Substitutions in a minibinder against barrier-to-autointegration factor 1

The starting design is an 86-residue minibinder that lays a beta sheet across a largely helical surface of barrier-to-autointegration factor 1. All structures and outcomes here are computed, and none is measured.

Target: MSGNKEGPPTTSQKHRDFVSEPMGNRSVRDVPGIGPAHGRTLEEKGMPRADQMLGDYLKRGRDQGQFQDNLKNTTGANAKHQRDAYNGMKEWTDNNM

Starting design: MKRYELEIDGKRVEVTDPDILEDKPDYLRFRFRYRGRNFLVVALANPKNGRMLVYLFDEDGNIYQHAIRKAKSAAEVRLRNLRILR

This is the structural model for those sequences.
Amino acid sequence: MSGNKEGPPTTSQKHRDFVSEPMGNRSVRDVPGIGPAHGRTLEEKGMPRADQMLGDYLKRGRDQGQFQDNLKNTTGANAKHQRDAYNGMKEWTDNNM
Amino acid sequence: MKRYELEIDGKRVEVTDPDILEDKPDYLRFRFRYRGRNFLVVALANPKNGRMLVYLFDEDGNIYQHAIRKAKSAAEVRLRNLRILR
Repeated sequence: MSGNKEGPPTTSQKHRDFVSEPMGNRSVRDVPGIGPAHGRTLEEKGMPRADQMLGDYLKRGRDQGQFQDNLKNTTGANAKHQRDAYNGMKEWTDNNM
Repeated sequence: MKRYELEIDGKRVEVTDPDILEDKPDYLRFRFRYRGRNFLVVALANPKNGRMLVYLFDEDGNIYQHAIRKAKSAAEVRLRNLRILR
């Protein structure tokens, strides 16, 4: 079995931009997989910034399932968007922290 | 014995022997009680560049404080003498 069960990852420009720069006070809408509609929902629920979503990722022990389930429950994001956001958080922390 | 120093609401708070959930060289997650409330600390440090992420969550799971900054000492980058800054 290879080490990549979902096939080779495909990265977007949004993903590469996100993981290559400091978190700063970037909008949650800058997170890969978070479009305008889901970003608006997150803002309304008290998560307007990317560093808050990073905090959620860390709070859950960097657990993929818990992070993705919370995003689904909060926004209704589909599985791909959930995974894109998780991969953004994971790669950002792996590269920068 | 594990000891950590935090700043909560502008006050220095020392935490001794908290409920350690995860304790790795560059990743620390623990719970403690302070003034009758439960808090969760999550800290991540990168020893290669000295950067730290430190989050303090209240008992409802909301972010109470957080900071992204450079560690102030070698002990801090190893999360031995953790401090949370505003």

The binder's Tyr27, Val42, Leu53 and Tyr55 gather around target Leu58, while its Leu40 and Phe57 meet target Lys59. Binder Leu44, Asn46, Arg51 and Leu53 touch the target's terminal Met97. Binder Ile63 rests on target Gln52, and binder Tyr55 and His66 hydrogen-bond to target Asp51. Substitutions are always in the binder, and each variant is made from the baseline, the best design so far.

Valine in place of Asn46, with tyrosine in place of Met52, ranks lower than the start. Asn46 lies against target Met97, which Met52 only grazes. The variant has no reliable pose to explain the drop.

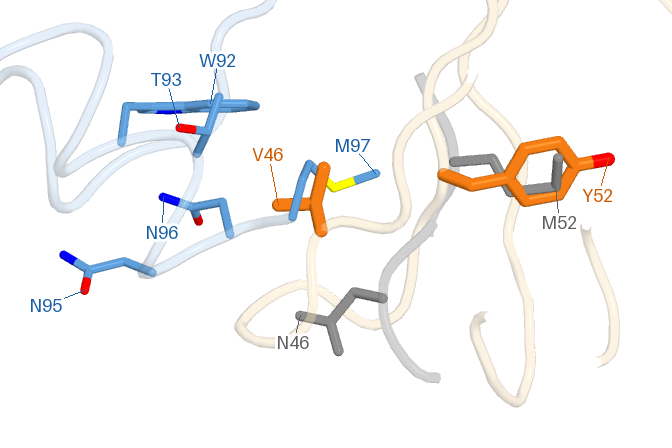
Val46 and Tyr52 on the earlier pose near target Trp92 and Met97, with old side chains gray, new ones orange and target residues blue. Only one of the repeated predictions is pictured each time, with dashes for its possible hydrogen bonds; the description keeps to bonds found in a majority of the models.

With phenylalanine in place of Tyr27 and alanine in place of Val42, predicted affinity is much higher. Position 27 gives up a hydrogen bond to the backbone of target Leu58, and its ring now lies against target Leu58 and Gly61 as well as Arg62. Ala42 still touches target Leu58, and binder Arg51 gains a hydrogen bond to the backbone of target Asn96. Trimming both side chains may let the sheet fit more snugly, though their contributions cannot be separated. This becomes the baseline.

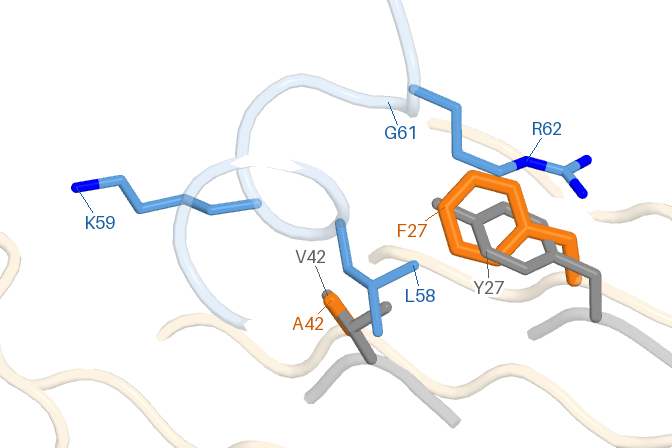
Phe27 and Ala42 with target Leu58, Lys59, Gly61 and Arg62.

Lysine in place of Asn46 and arginine in place of His66 lower predicted affinity. Arg66 trades a hydrogen bond for a salt bridge with target Asp51. Lys46 loses the asparagine's hydrogen bond to the backbone of target Met97, although binder Asn49 picks one up, and the bond to target Asn96 disappears. The losses may outweigh the gains.

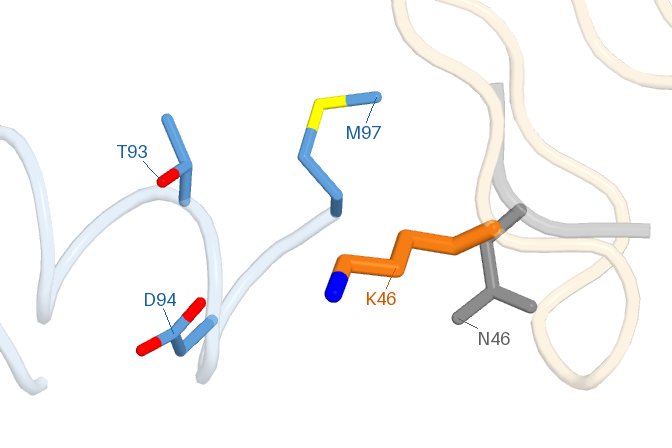
Lys46 with target Thr93, Asp94 and Met97.

Arginine in place of Ala45, with threonine in place of Asn49, ranks higher. Both original residues only brush target Met97, as does Thr49, and Arg45 makes no lasting contact, so the effect is probably indirect. Binder Leu40 gains contact with target Lys59, and binder Leu85 with target Asp51. Meanwhile binder Arg51 and Gly61 lose hydrogen bonds, and binder Arg83 approaches the like-charged target Arg49. Both substitutions join the baseline.

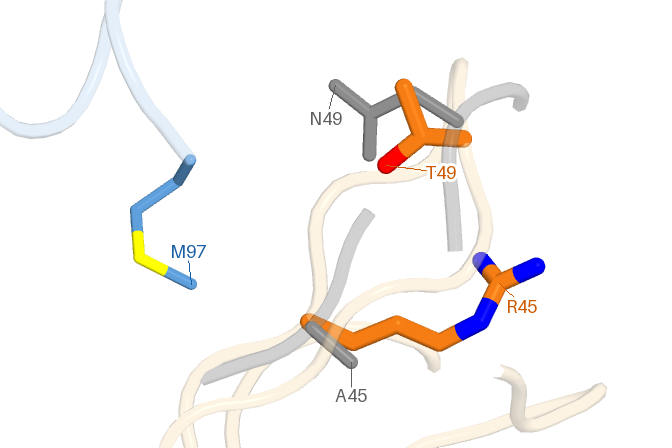
Arg45 and Thr49 with target Met97.

Predicted affinity is much lower with tyrosine in place of Leu85 and isoleucine in place of Arg86. Leu85 nestles against target Asp51 and Gln52, its backbone hydrogen-bonding to the latter, while Arg86 is peripheral. Neither replacement holds a contact, suggesting that the binder's tail loses its anchor.

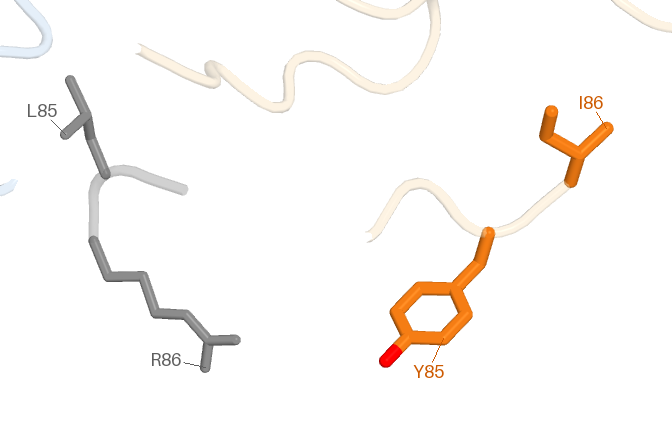
Tyr85 and Ile86, with the old binder laid onto the new pose.

Tryptophan in place of Phe27, with valine in place of Asn46, ranks far lower. The larger ring touches the same target residues, while valine stays against target Met97 but cannot supply the side-chain hydrogen bond. That loss, or crowding by tryptophan, could be responsible.

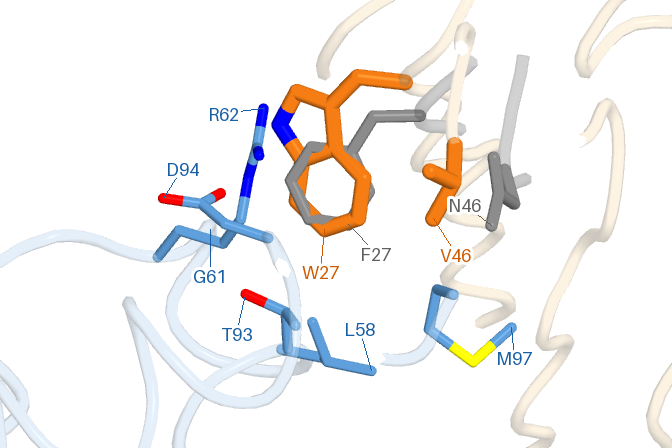
Trp27 and Val46 with target Leu58, Gly61, Arg62 and Met97.

Valine in place of Leu53 and tyrosine in place of Gln65 give much lower predicted affinity. Leu53 reaches target Trp92 and Met97, but the shorter valine reaches only the methionine, perhaps leaving a hydrophobic gap. Tyr65 also loses a faint contact with target Asp51, and the tail's hydrogen bond goes.

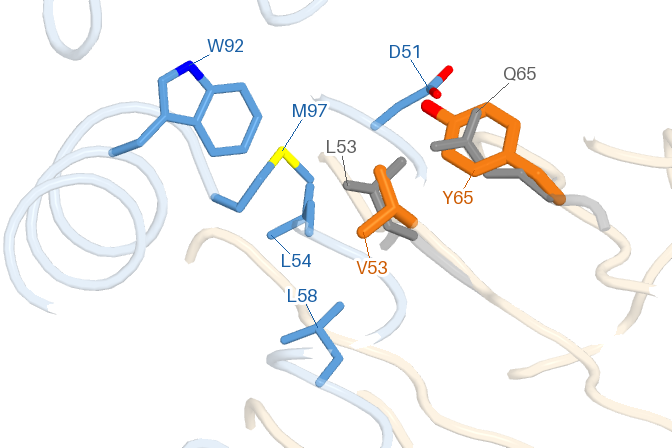
Val53 and Tyr65 with target Asp51, Trp92 and Met97.

With tyrosine in place of Ile63 and isoleucine in place of Leu85, the variant ranks far lower. Tyr63 keeps the contact with target Gln52 and adds hydrogen bonds to target Arg49 and Asp51, but Ile85 disengages. The tyrosine may compete with the tail for this patch.

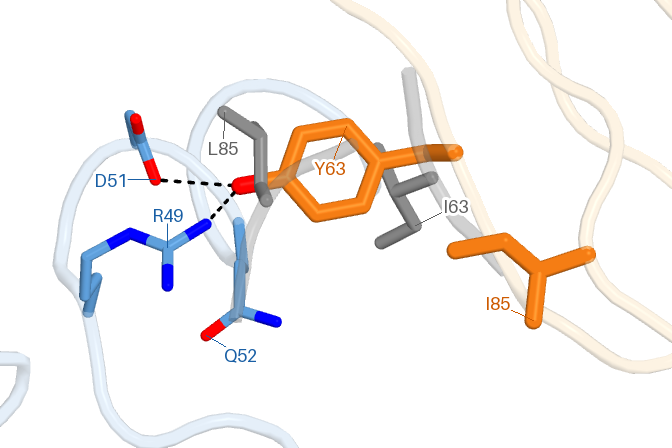
Tyr63 and Ile85 with target Arg49, Asp51 and Gln52.

Aspartate in place of Arg29, with leucine in place of Ala42, ranks much lower and yields no dependable pose. In the baseline, Arg29 hydrogen-bonds to the backbone of target Lys59, and Ala42 sits against target Leu58. Aspartate probably cannot replace that bond, and leucine may be too bulky.

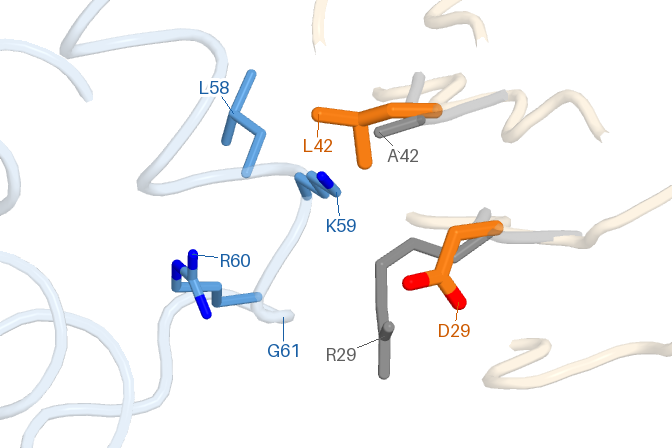
Asp29 and Leu42 on the earlier pose, with target Leu58 through Gly61.

Alanine in place of Phe27 and histidine in place of Ile68 leave predicted affinity about the same, and the baseline stands. Ala27 loses the ring's packing and only skims target Arg62, while neither residue at 68 has a steady contact. A new salt bridge from binder Glu22 to target Arg62 may compensate.

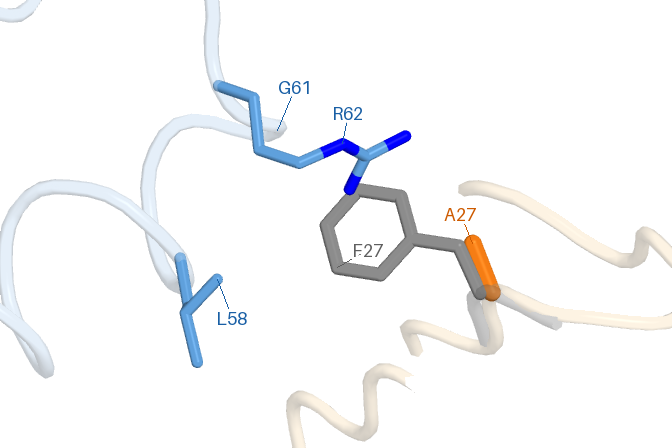
Ala27 with target Leu58, Gly61 and Arg62.

Leucine in place of Ala43, with isoleucine in place of Leu85, ranks lower. Position 43 stays out of the interface, Ile85 keeps the tail's contacts and adds target Arg49, and binder Asp26 gains a salt bridge with target Arg62. These contacts do not explain the decline.

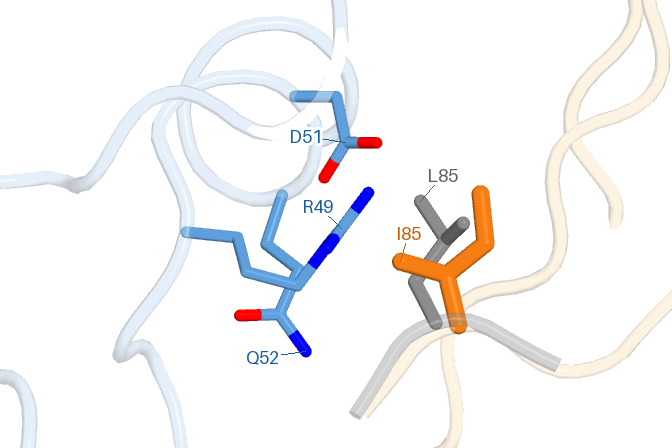
Ile85 with target Arg49, Asp51 and Gln52.

With tyrosine in place of Arg51 and glutamate in place of Leu85, predicted affinity is far lower. Position 51 remains marginal, but Glu85 loses the leucine's contacts, possibly through repulsion by target Asp51. Binder Leu40 also parts from target Lys59.

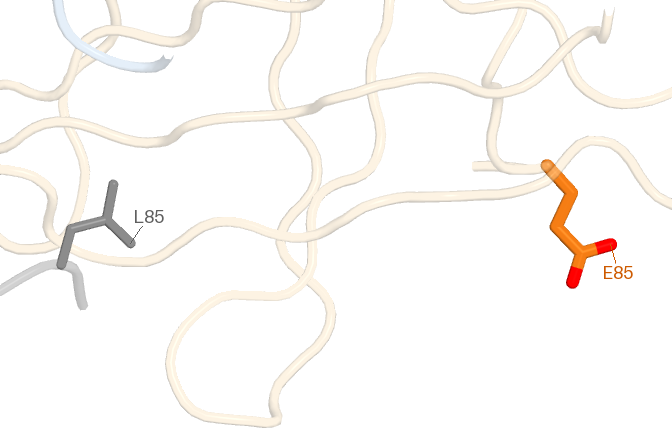
Glu85, with the old binder laid onto the new pose.

Arginine in place of Lys70, with isoleucine in place of Leu85, ranks lower. Neither residue at 70 engages the target, and Ile85 preserves the leucine's contacts, so no cause is evident.

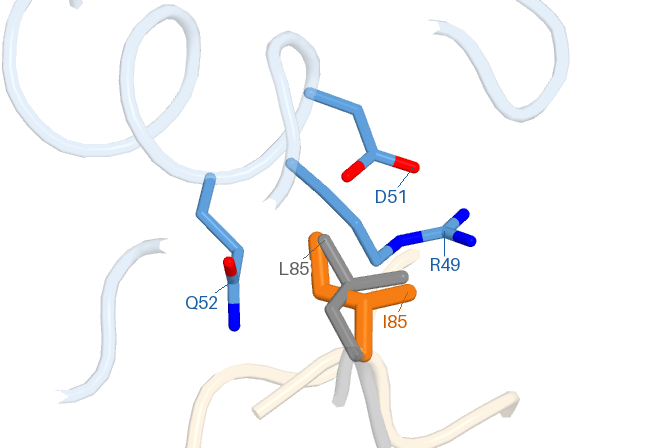
Ile85 beside target Arg49, Asp51 and Gln52.

Glycine in place of Phe27 and tyrosine in place of Leu85 sharply lower predicted affinity. Both positions lose their contacts, the pose shifts, and binder Tyr55 leaves target Leu54. Loosening two parts of the interface together may unseat the sheet.

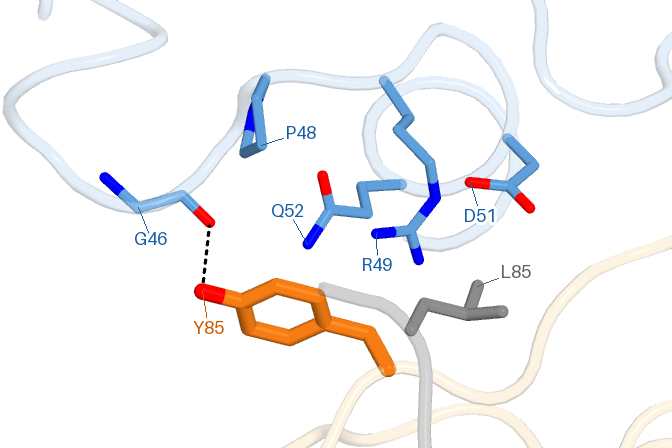
Tyr85 with target Pro48, Arg49, Asp51 and Gln52.

Tyrosine in place of Met52, with isoleucine in place of Leu85, ranks much lower. Position 52 still only grazes target Met97, yet Ile85 loses its hold and binder Tyr55 no longer touches target Leu54. New hydrogen bonds from binder Gly61 and His66 apparently do not compensate.

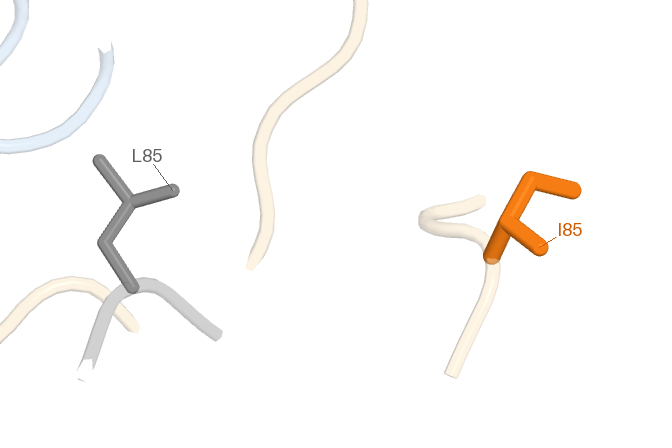
Ile85, with the old binder laid onto the new pose.

Predicted affinity is far lower with glutamine in place of Phe57 and tyrosine in place of Leu85. Phe57 covers target Gly55 and Lys59, where the glycine leaves room for a flat ring. A polar replacement may suit this spot poorly, but the tail changes too, and the pose is too uncertain to interpret.

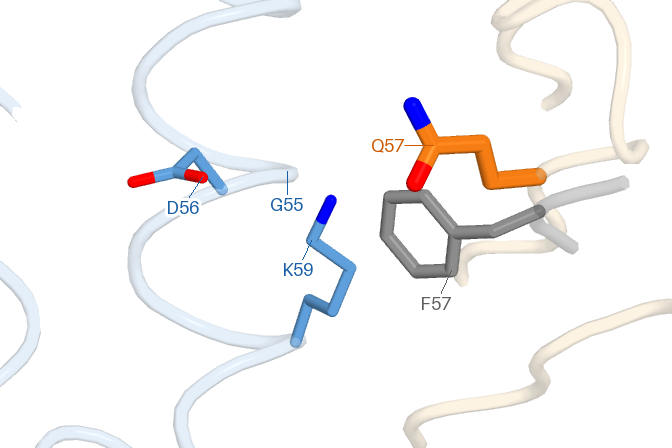
Gln57 with target Gly55, Asp56 and Lys59.

With isoleucine in place of Thr16 and valine in place of Met52, the variant ranks much lower. Position 16 has no steady contact either way, and Val52 loses a slight touch on target Met97. Binder Leu85 lets go of target Gln52, suggesting an indirect effect through the fold.

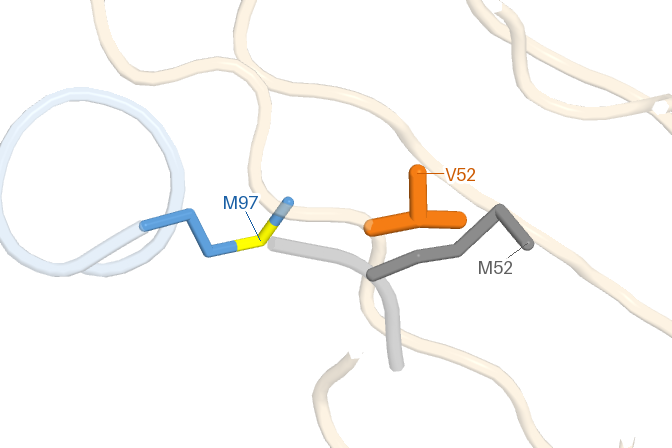
Val52 with target Met97.

Tyrosine in place of Phe27 and isoleucine in place of Leu85 give far lower predicted affinity. Tyr27 retains the ring's packing and adds hydrogen bonds to the backbone of target Leu58 and Gly61, while Ile85 comes away. Burying a hydroxyl may cost more than those bonds return, though the loose tail could also account for the drop.

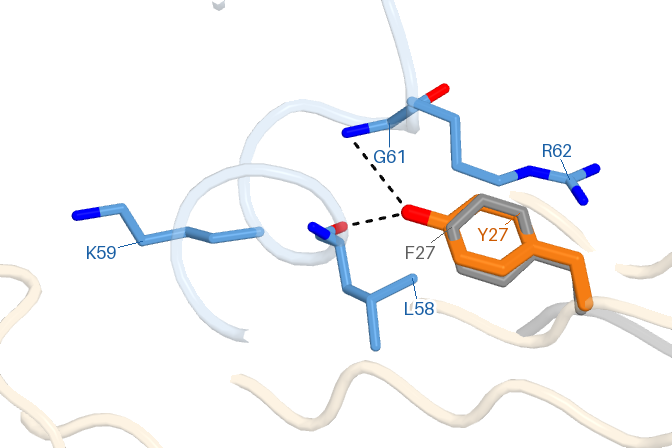
Tyr27 with target Leu58, Lys59, Gly61 and Arg62.

The best design overall carries Phe27, Ala42, Arg45 and Thr49. It ranks far higher than the start, and its interface is predicted with confidence.

Final design: MKRYELEIDGKRVEVTDPDILEDKPDFLRFRFRYRGRNFLVAALRNPKTGRMLVYLFDEDGNIYQHAIRKAKSAAEVRLRNLRILR

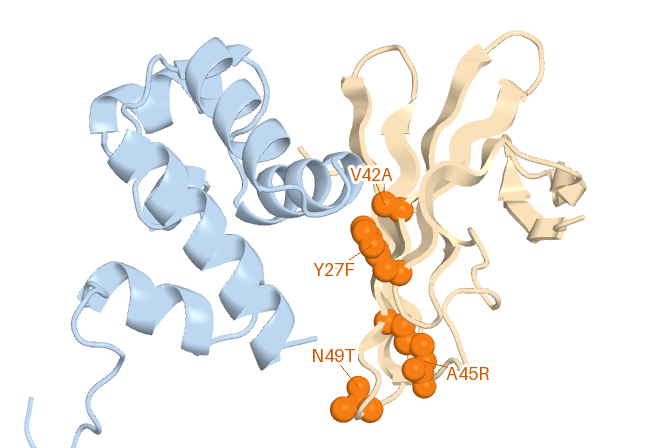
The final complex, with the target pale blue, the binder pale orange and side chains that differ from the start as orange spheres.

The predictions favor a largely hydrophobic sheet over target Gly55, Leu58, Trp92 and Met97, with binder leucines at 40, 44 and 53, aromatic rings at 55 and 57, and a small residue at 42. Phenylalanine suits binder position 27, although alanine ranks similarly in one pairing. Around this center they favor binder Arg29 and Asn46, which hydrogen-bond to the target's backbone, and binder Ile63 and Leu85 against target Gln52. Binder Arg45 and Thr49 are favored as a pair despite making little contact.

Because substitutions come in pairs, the cautions are inferences. Every variant replacing binder Leu85 ranks lower, even with isoleucine, as does every variant replacing Asn46 or Met52. The predictions also lean against bulk at binder positions 42 and 63, tyrosine or tryptophan at 27, an acid at 29, a shorter side chain at 53 and a polar one at 57. Overall, they favor preserving the sheet's fit and the tail's anchor over adding hydrogen bonds or salt bridges.